# A nanobody against a thioredoxin-like fold protein

A loop tyrosine marks this site on a thioredoxin-like fold domain-containing protein from Candidatus Niyogibacteria, and the starting nanobody gathers several residues around its ring. Every structure and binding outcome here is computed, not measured.

Target: MNPENKKITYFYGNGCPFCEAIAPAVEKPASEGVEFEKLEVWEGTKHEKTYNETNQARMDSLKRHYDANCSGYMIVPSFYDAKQDRLICNPGSYENLKEWVFSVLNL

Starting nanobody: QVQLVESGGGLVQPGGSLRLSCAASRSGYNVYEMGWYRQAPGKERESVASHDYLGTLEYADSVKGRFTISRDNAKNTVYLQMNSLKPEDTAVYYCTTRDAMTGETSWGQGTQVTVSS

The two are predicted to dock like this:
């Protein structure tokens, strides 16, 4: 598989501390040729959120993967590879994200 | 905001069993952990059990081997199976969630568990 064919869907929410913590790690695989389709699913504050209905519907369509891989919790950040049909929730670190990305891209 | 509805409390004799339920009635997009706390009269609230998005289970030492937390993903509901109940387990039990965006804990209304002869 050609390494440049690595468009991975990345769901995130504005203001989410987990998302802020992983954001630098998302940029590093991108500089190494991994492309992320970044889908913001909400924006706002803890008391007032504006949902992106199109991106939320994309996330909702993956409910079976959240059930299987994230114990039924639909959280962000989360990453999905359509080719291998695999999802991970909140990998937490660059190393964990990198390992998962290489595993789904067979690198 | 997540709304939490607890049920299953009651009066039981020592050695008996109860099963608590907690349903989250709103979307769980921001929830990464659900669990149970309890508060006995005159004591501080203490964590009893928790279940998170990784499937990690945590239990207070005082309940290990007797209590089991589980989740029904279709119903967005967690259960606390309480076996071999002791008078020391008497407390108000609260369902909790943790919000991934804010880190805040949301609390249910509580359900009374009384273990007495």
């Amino acid at each position: 598989m050609n390494p440049e064919n690595k468009k991975i869907t990345y769901f995130y929410g504005n203001g989410c501390p987990f998302c802020e913590a992983i954001a630098p790690a998302v940029e590093k695989p991108a500089s190494e040729g991994v492309e992320f389709e970044k889908l913001e699913v909400w924006e706002g504050t803890k008391h007032e959120k504006t949902y992106n209905e199109t991106n939320q519907a994309r996330m909702d369509s993956l409910k079976r993967h959240y059930d299987a891989n994230c114990s039924g919790y639909m959280i962000v950040p989360s990453f999905y590879d359509a080719k291998q049909d695999r999802l991970i929730c909140n990998p937490g670190s660059y190393e964990n994200l990198k390992e998962w990305v290489f595993s789904v891209l067979n690198l | 905001q997540v709304q939490l509805v607890e049920s299953g409390g009651g009066l039981v004799q020592p050695g008996g069993s109860l099963r608590l339920s907690c349903a989250a009635s709103r979307s769980g997009y921001n929830v990464y952990e659900m669990g149970w706390y309890r508060q006995a009269p005159g004591k501080e609230r203490e964590s009893v059990a928790s279940h998170d998005y990784l499937g990690t289970l945590e239990y207070a030492d005082s309940v290990k081997g007797r209590f089991t937390i589980s989740r029904d993903n279709a119903k967005n509901t967690v259960y606390l199976q309480m076996n071999s109940l002791k008078p020391e387990d008497t407390a108000v039990y609260y369902c909790t969630t943790r919000d991934a965006m804010t880190g805040e804990t949301s609390w249910g209304q509580g359900t009374q568990v009384t273990v007495s002869s």

Numbering runs sequentially along each chain, rather than by an antibody scheme. All swaps are in the binder, each made on the current lead, which at first is the starting nanobody.

## Trial 1: Y53->D

In silico, Y53->D should sharply lower affinity for the target. This CDR2 tyrosine lies against target Y73, I75, C89 and N90, and hydrogen-bonds to N90. Aspartate keeps the backbone bond to target S71 but loses C89 and N90. It is probably too short and polar for this partly hydrophobic patch.

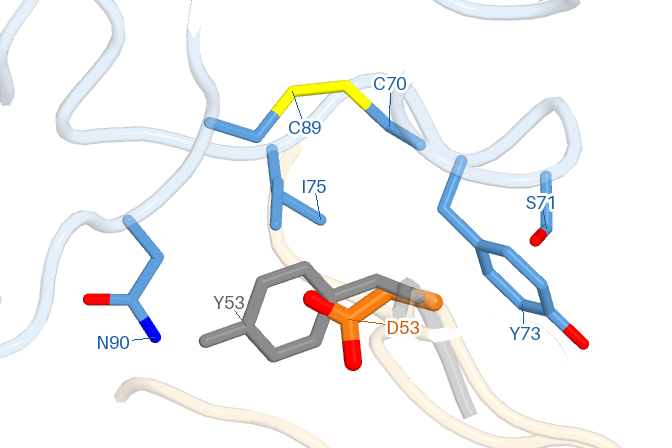
Y53->D near target Y73, I75, C89 and N90, with the old side chain gray, the new one orange and target residues blue. Each close-up shows one of several predicted models, with close polar atoms joined by dashes; the discussion ignores those that don't recur across predictions.

## Trial 2: D52->E

Built from the current lead, the D52->E variant is predicted to be much the weaker binder. D52 in CDR2 only grazes target S71 and Y73, yet glutamate leaves the complex without a reliable pose. The contacts do not explain this, though aspartate may help shape the loop.

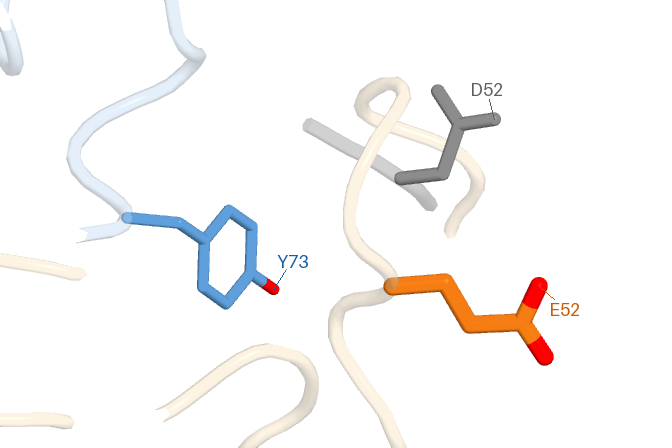
D52->E beside target Y73.

## Trial 3: H51->V/E104->L

Predicted binding verdict for H51->V/E104->L: greatly worsened. H51 in CDR2 rests against target Y73 and hydrogen-bonds to it through both backbone and side chain, while E104 in CDR3 has no lasting contact. The variant cannot be placed with confidence. Losing histidine's polar ring is a plausible cause, but the swaps are not separated.

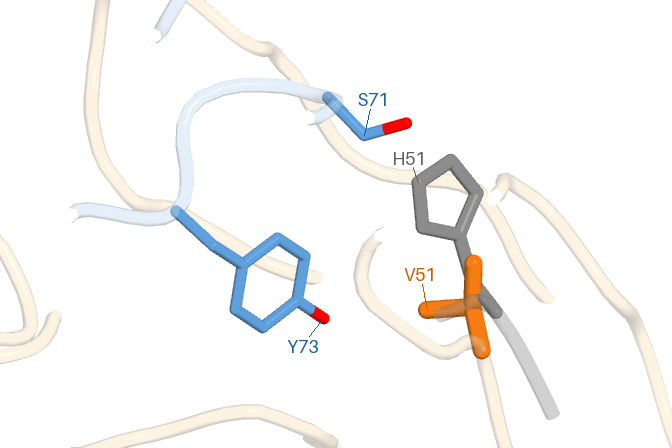
H51->V near target S71 and Y73.

## Trial 4: N30->D

Summary for N30->D: a predicted improvement. In CDR1, asparagine leans on target W42, whereas aspartate forms a salt bridge with target K49. Neighboring binder Y29 also gains contact with target V41, Y51 and D60. Pairing an acid with the lysine seems to seat the loop better, and this variant becomes the current lead.

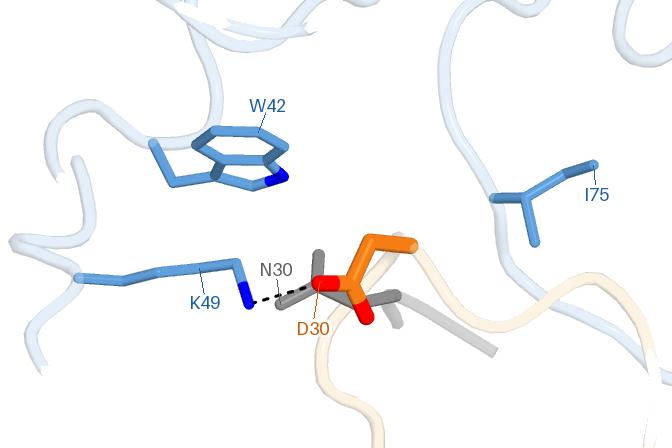
N30->D among target W42, K49 and I75.

## Trial 5: Y32->Q/E104->D

Probably, Y32->Q/E104->D leaves the nanobody binding about as tightly. CDR1 position 32 trades contact with target F18 for glancing touches on Y73, I75 and N90, and position 104 loses its faint contact with target K46. Binder A100 also leaves F18, and binder Y53 loses a hydrogen bond to N90. These losses appear tolerable, but the swaps are not kept.

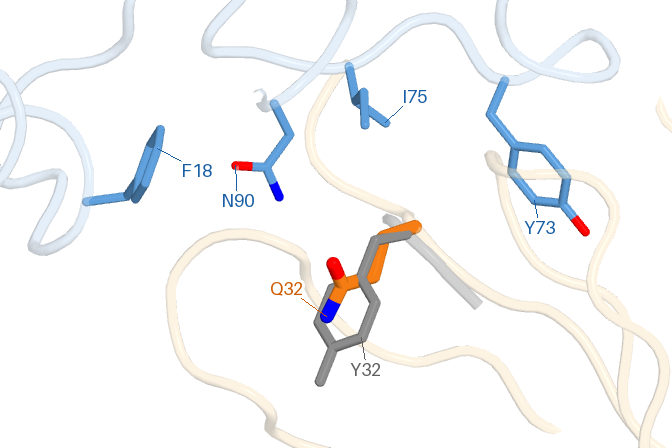
Y32->Q near target F18, Y73, I75 and N90.

## Trial 6: G28->W

In silico, G28->W should lower affinity. The CDR1 glycine sits at the fringe of target W42, K49 and Y51, while tryptophan only brushes D60, M74 and I75. The salt bridge from binder D99 to target K46 also disappears. The large ring may disturb the loop without finding a pocket.

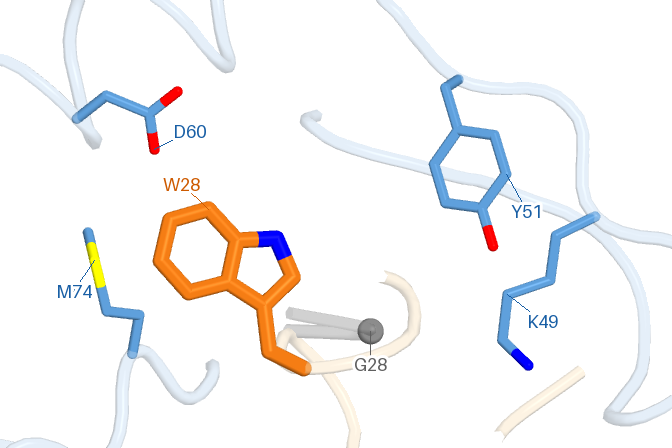
G28->W near target K49, Y51, D60 and M74.

## Trial 7: Y29->M/Y53->S

Against the current lead, the Y29->M/Y53->S variant is expected to bind far more weakly. Y29 in CDR1 nestles among target V41, W42, Y51, M59 and M74, with hydrogen bonds to Q56 and D60. Binder Y53 covers the patch around target I75 and N90. With both rings gone, no dependable pose emerges, and the loss cannot be divided between them.

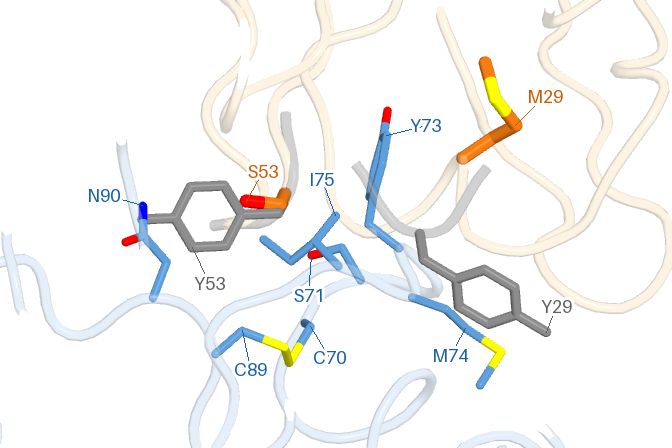
Y29->M/Y53->S laid onto the earlier design's pose, near target Y73, M74, I75 and N90.

## Trial 8: M101->Q/S106->D

Predicted binding verdict for M101->Q/S106->D: improved. In CDR3, methionine touches target G15, C16, W42, T45 and K46. Glutamine instead lies against P17 and F18, with a hydrogen bond to the F18 backbone. Position 106 gives up its hydrogen bond to target K46 and only skims it.

Elsewhere, binder D30 gains a salt bridge to K46, and binder Y32 bonds to the backbone of target V76. The new polar contacts may explain the gain, though neither swap is tested alone. Both enter the current lead.

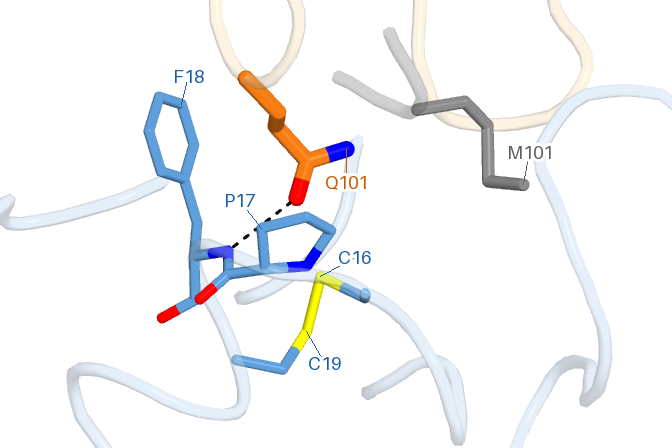
M101->Q near target C16, P17, F18 and C19, with the old binder laid onto the new pose.

## Trial 9: A100->I

Summary for A100->I: a large predicted setback. This CDR3 alanine sits against target F18, and with isoleucine the pose becomes uncertain. The space probably fits a methyl group better than a branched side chain.

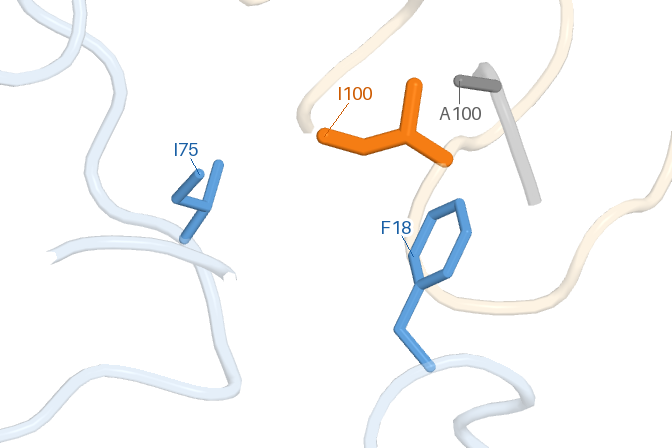
A100->I beside target F18 and I75.

## Trial 10: Y53->V

Probably, Y53->V leaves the nanobody binding much less tightly. Tyrosine spans the surface from target Y73 to N90, and valine yields no trustworthy pose. Hydrophobicity alone seems insufficient without tyrosine's reach and hydroxyl.

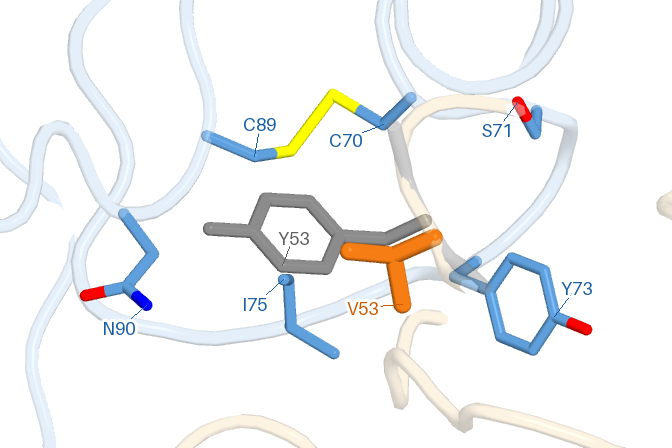
Y53->V laid onto the earlier design's pose, near target Y73, I75, C89 and N90.

## Trial 11: D52->M

In silico, D52->M should greatly lower affinity. Again, replacing a residue that scarcely meets target S71 and Y73 leaves the pose unresolved. Methionine and glutamate differ in charge but are both longer than aspartate, which suggests that length matters here.

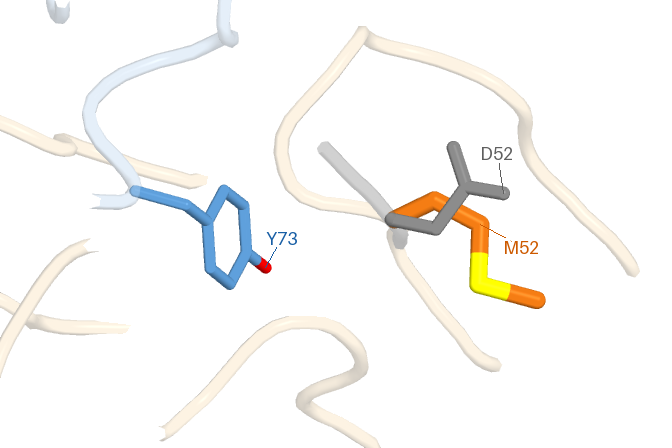
D52->M laid onto the earlier design's pose, beside target Y73.

## Trial 12: G55->H/D99->E

Built from the current lead, the G55->H/D99->E variant is predicted to be the weaker binder. CDR2 position 55 keeps its backbone bond to target S71. In CDR3, E99 still touches target K46 but loses aspartate's salt bridge, and binder D30 loses its bridge to K46 too. Poorer charge pairing may be the cause, though the histidine could contribute.

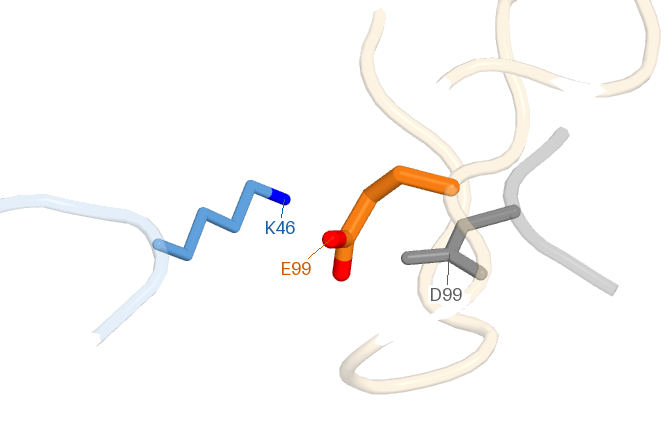
D99->E beside target K46.

## Trial 13: D30->N/Y53->F

Predicted binding verdict for D30->N/Y53->F: greatly worsened. N30 hydrogen-bonds to target K49 but gives up the salt bridges to K46 and K49. F53 keeps the ring contacts but, lacking a hydroxyl, loses the hydrogen bonds to target N90. Binder Y29 also slips from target W42, Y51 and V76. Trial 4 suggests that reverting position 30 carries a cost, so the hydroxyl's share is unclear.

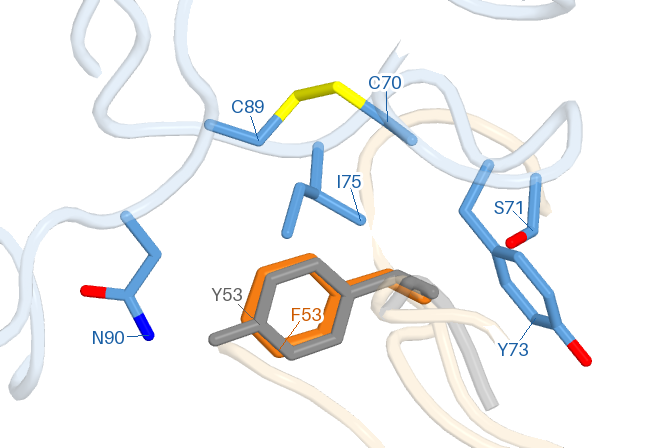
Y53->F near target Y73, I75, C89 and N90.

## Trial 14: Y53->Q

Summary for Y53->Q: a large predicted setback. Glutamine retains the backbone bond to target S71 and contact with Y73, but loses I75, C89 and N90. A flexible amide apparently cannot replace the broad ring and its polar tip.

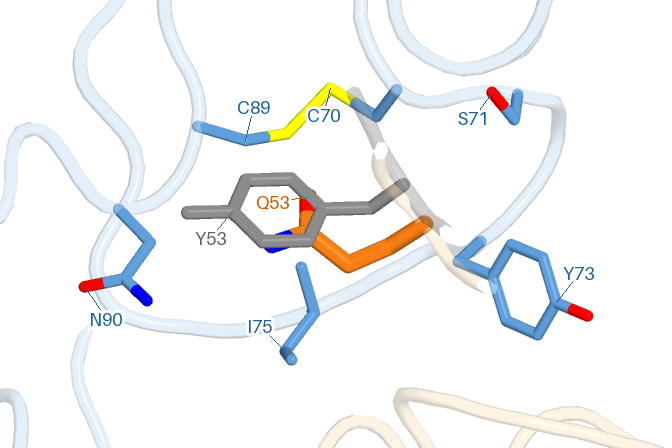
Y53->Q near target S71, Y73, I75 and N90.

## Trial 15: H51->Q/G55->L

Probably, H51->Q/G55->L leaves the nanobody binding far less tightly. Q51 keeps only the backbone bond to target Y73, losing histidine's side-chain bond and close fit. L55 loses the backbone bond to target S71. Either swap could loosen CDR2's hold on this target loop.

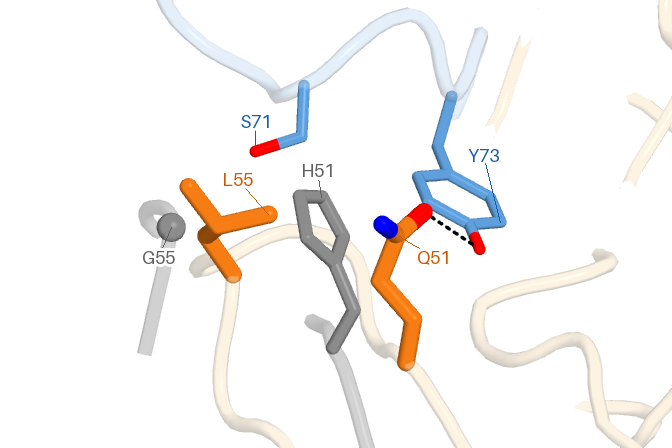
H51->Q/G55->L beside target S71 and Y73.

## Trial 16: D30->S/D52->N

In silico, D30->S/D52->N should lower affinity. Serine cannot form the salt bridges to target K46 and K49, and binder D99 loses its bridge as well. N52 grazes target S71 and Y73 just as aspartate does. The smaller penalty than with glutamate or methionine fits a preference for a short residue at 52, although asparagine's own effect is not isolated.

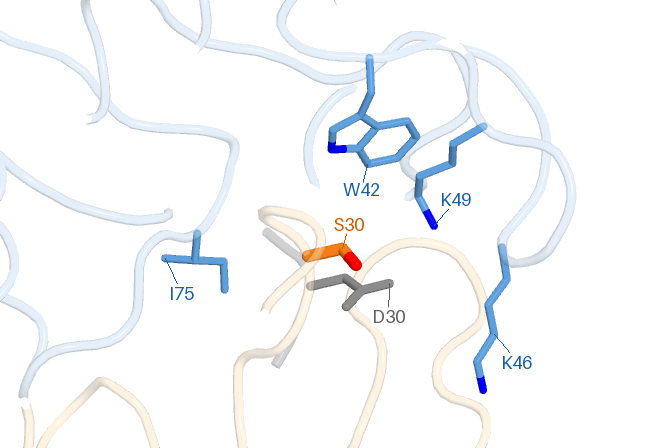
D30->S among target W42, K46, K49 and I75.

## Trial 17: Y29->K

Against the current lead, the Y29->K variant is expected to bind more weakly. Lysine forms a salt bridge with target D60 and retains Q56, M59 and M74. However, it loses V41, W42, Y51 and the backbone bond with V76. The new charge pair apparently does not make up for the missing ring.

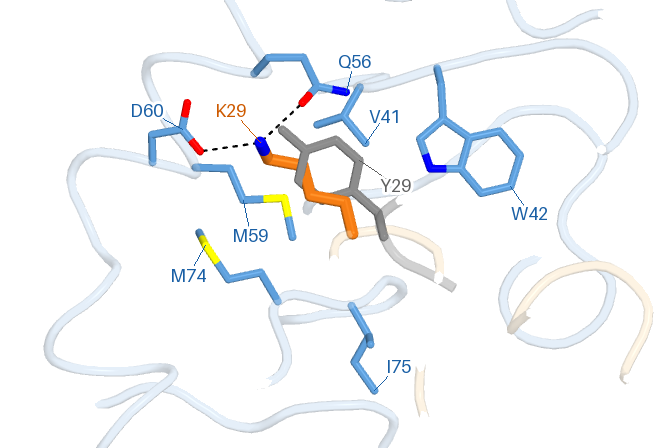
Y29->K among target V41, W42, Q56, M59, D60 and M74.

## The final design

The best design comes from trial 8 and carries N30->D/M101->Q/S106->D. It is predicted to bind far better than the starting nanobody, with a confidently modelled interface.

Final nanobody: QVQLVESGGGLVQPGGSLRLSCAASRSGYDVYEMGWYRQAPGKERESVASHDYLGTLEYADSVKGRFTISRDNAKNTVYLQMNSLKPEDTAVYYCTTRDAQTGETDWGQGTQVTVSS

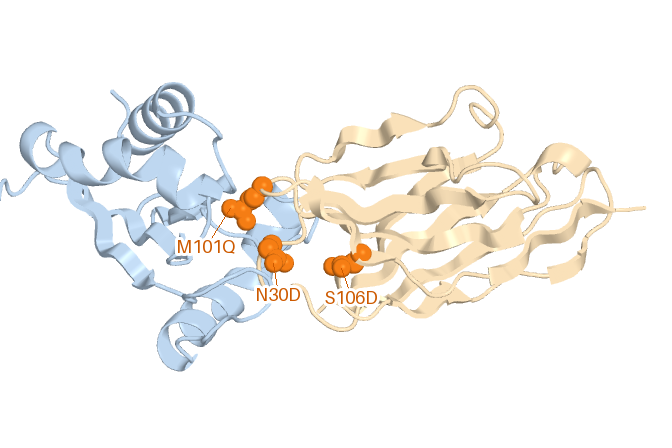
The final complex, with the target pale blue, the binder pale orange and side chains that differ from the start as orange spheres.

## What this target wants

The predictions favor a binder that encloses target Y73, here with V31, M34, H51, Y53 and framework R71. They also favor tyrosines at binder positions 29 and 53, where a broad ring combines with a hydrogen-bonding tip. Y29 fills the pocket by target W42 and M74 while bonding to Q56 and D60, and Y53 reaches across target I75 to N90.

Target K46 and K49 appear to want acidic partners, supplied by binder D30 and D99, with the clearest evidence at position 30. Near target F18, the models favor a small alanine at binder position 100. Glutamine at 101 bonds to the F18 backbone, though its predicted benefit is seen only together with D106.

The predictions argue against replacing either anchoring tyrosine, removing the charge at 30, or enlarging binder G28, D52 or A100. Keeping binder H51 and G55 is also favored, though that evidence comes only from paired swaps.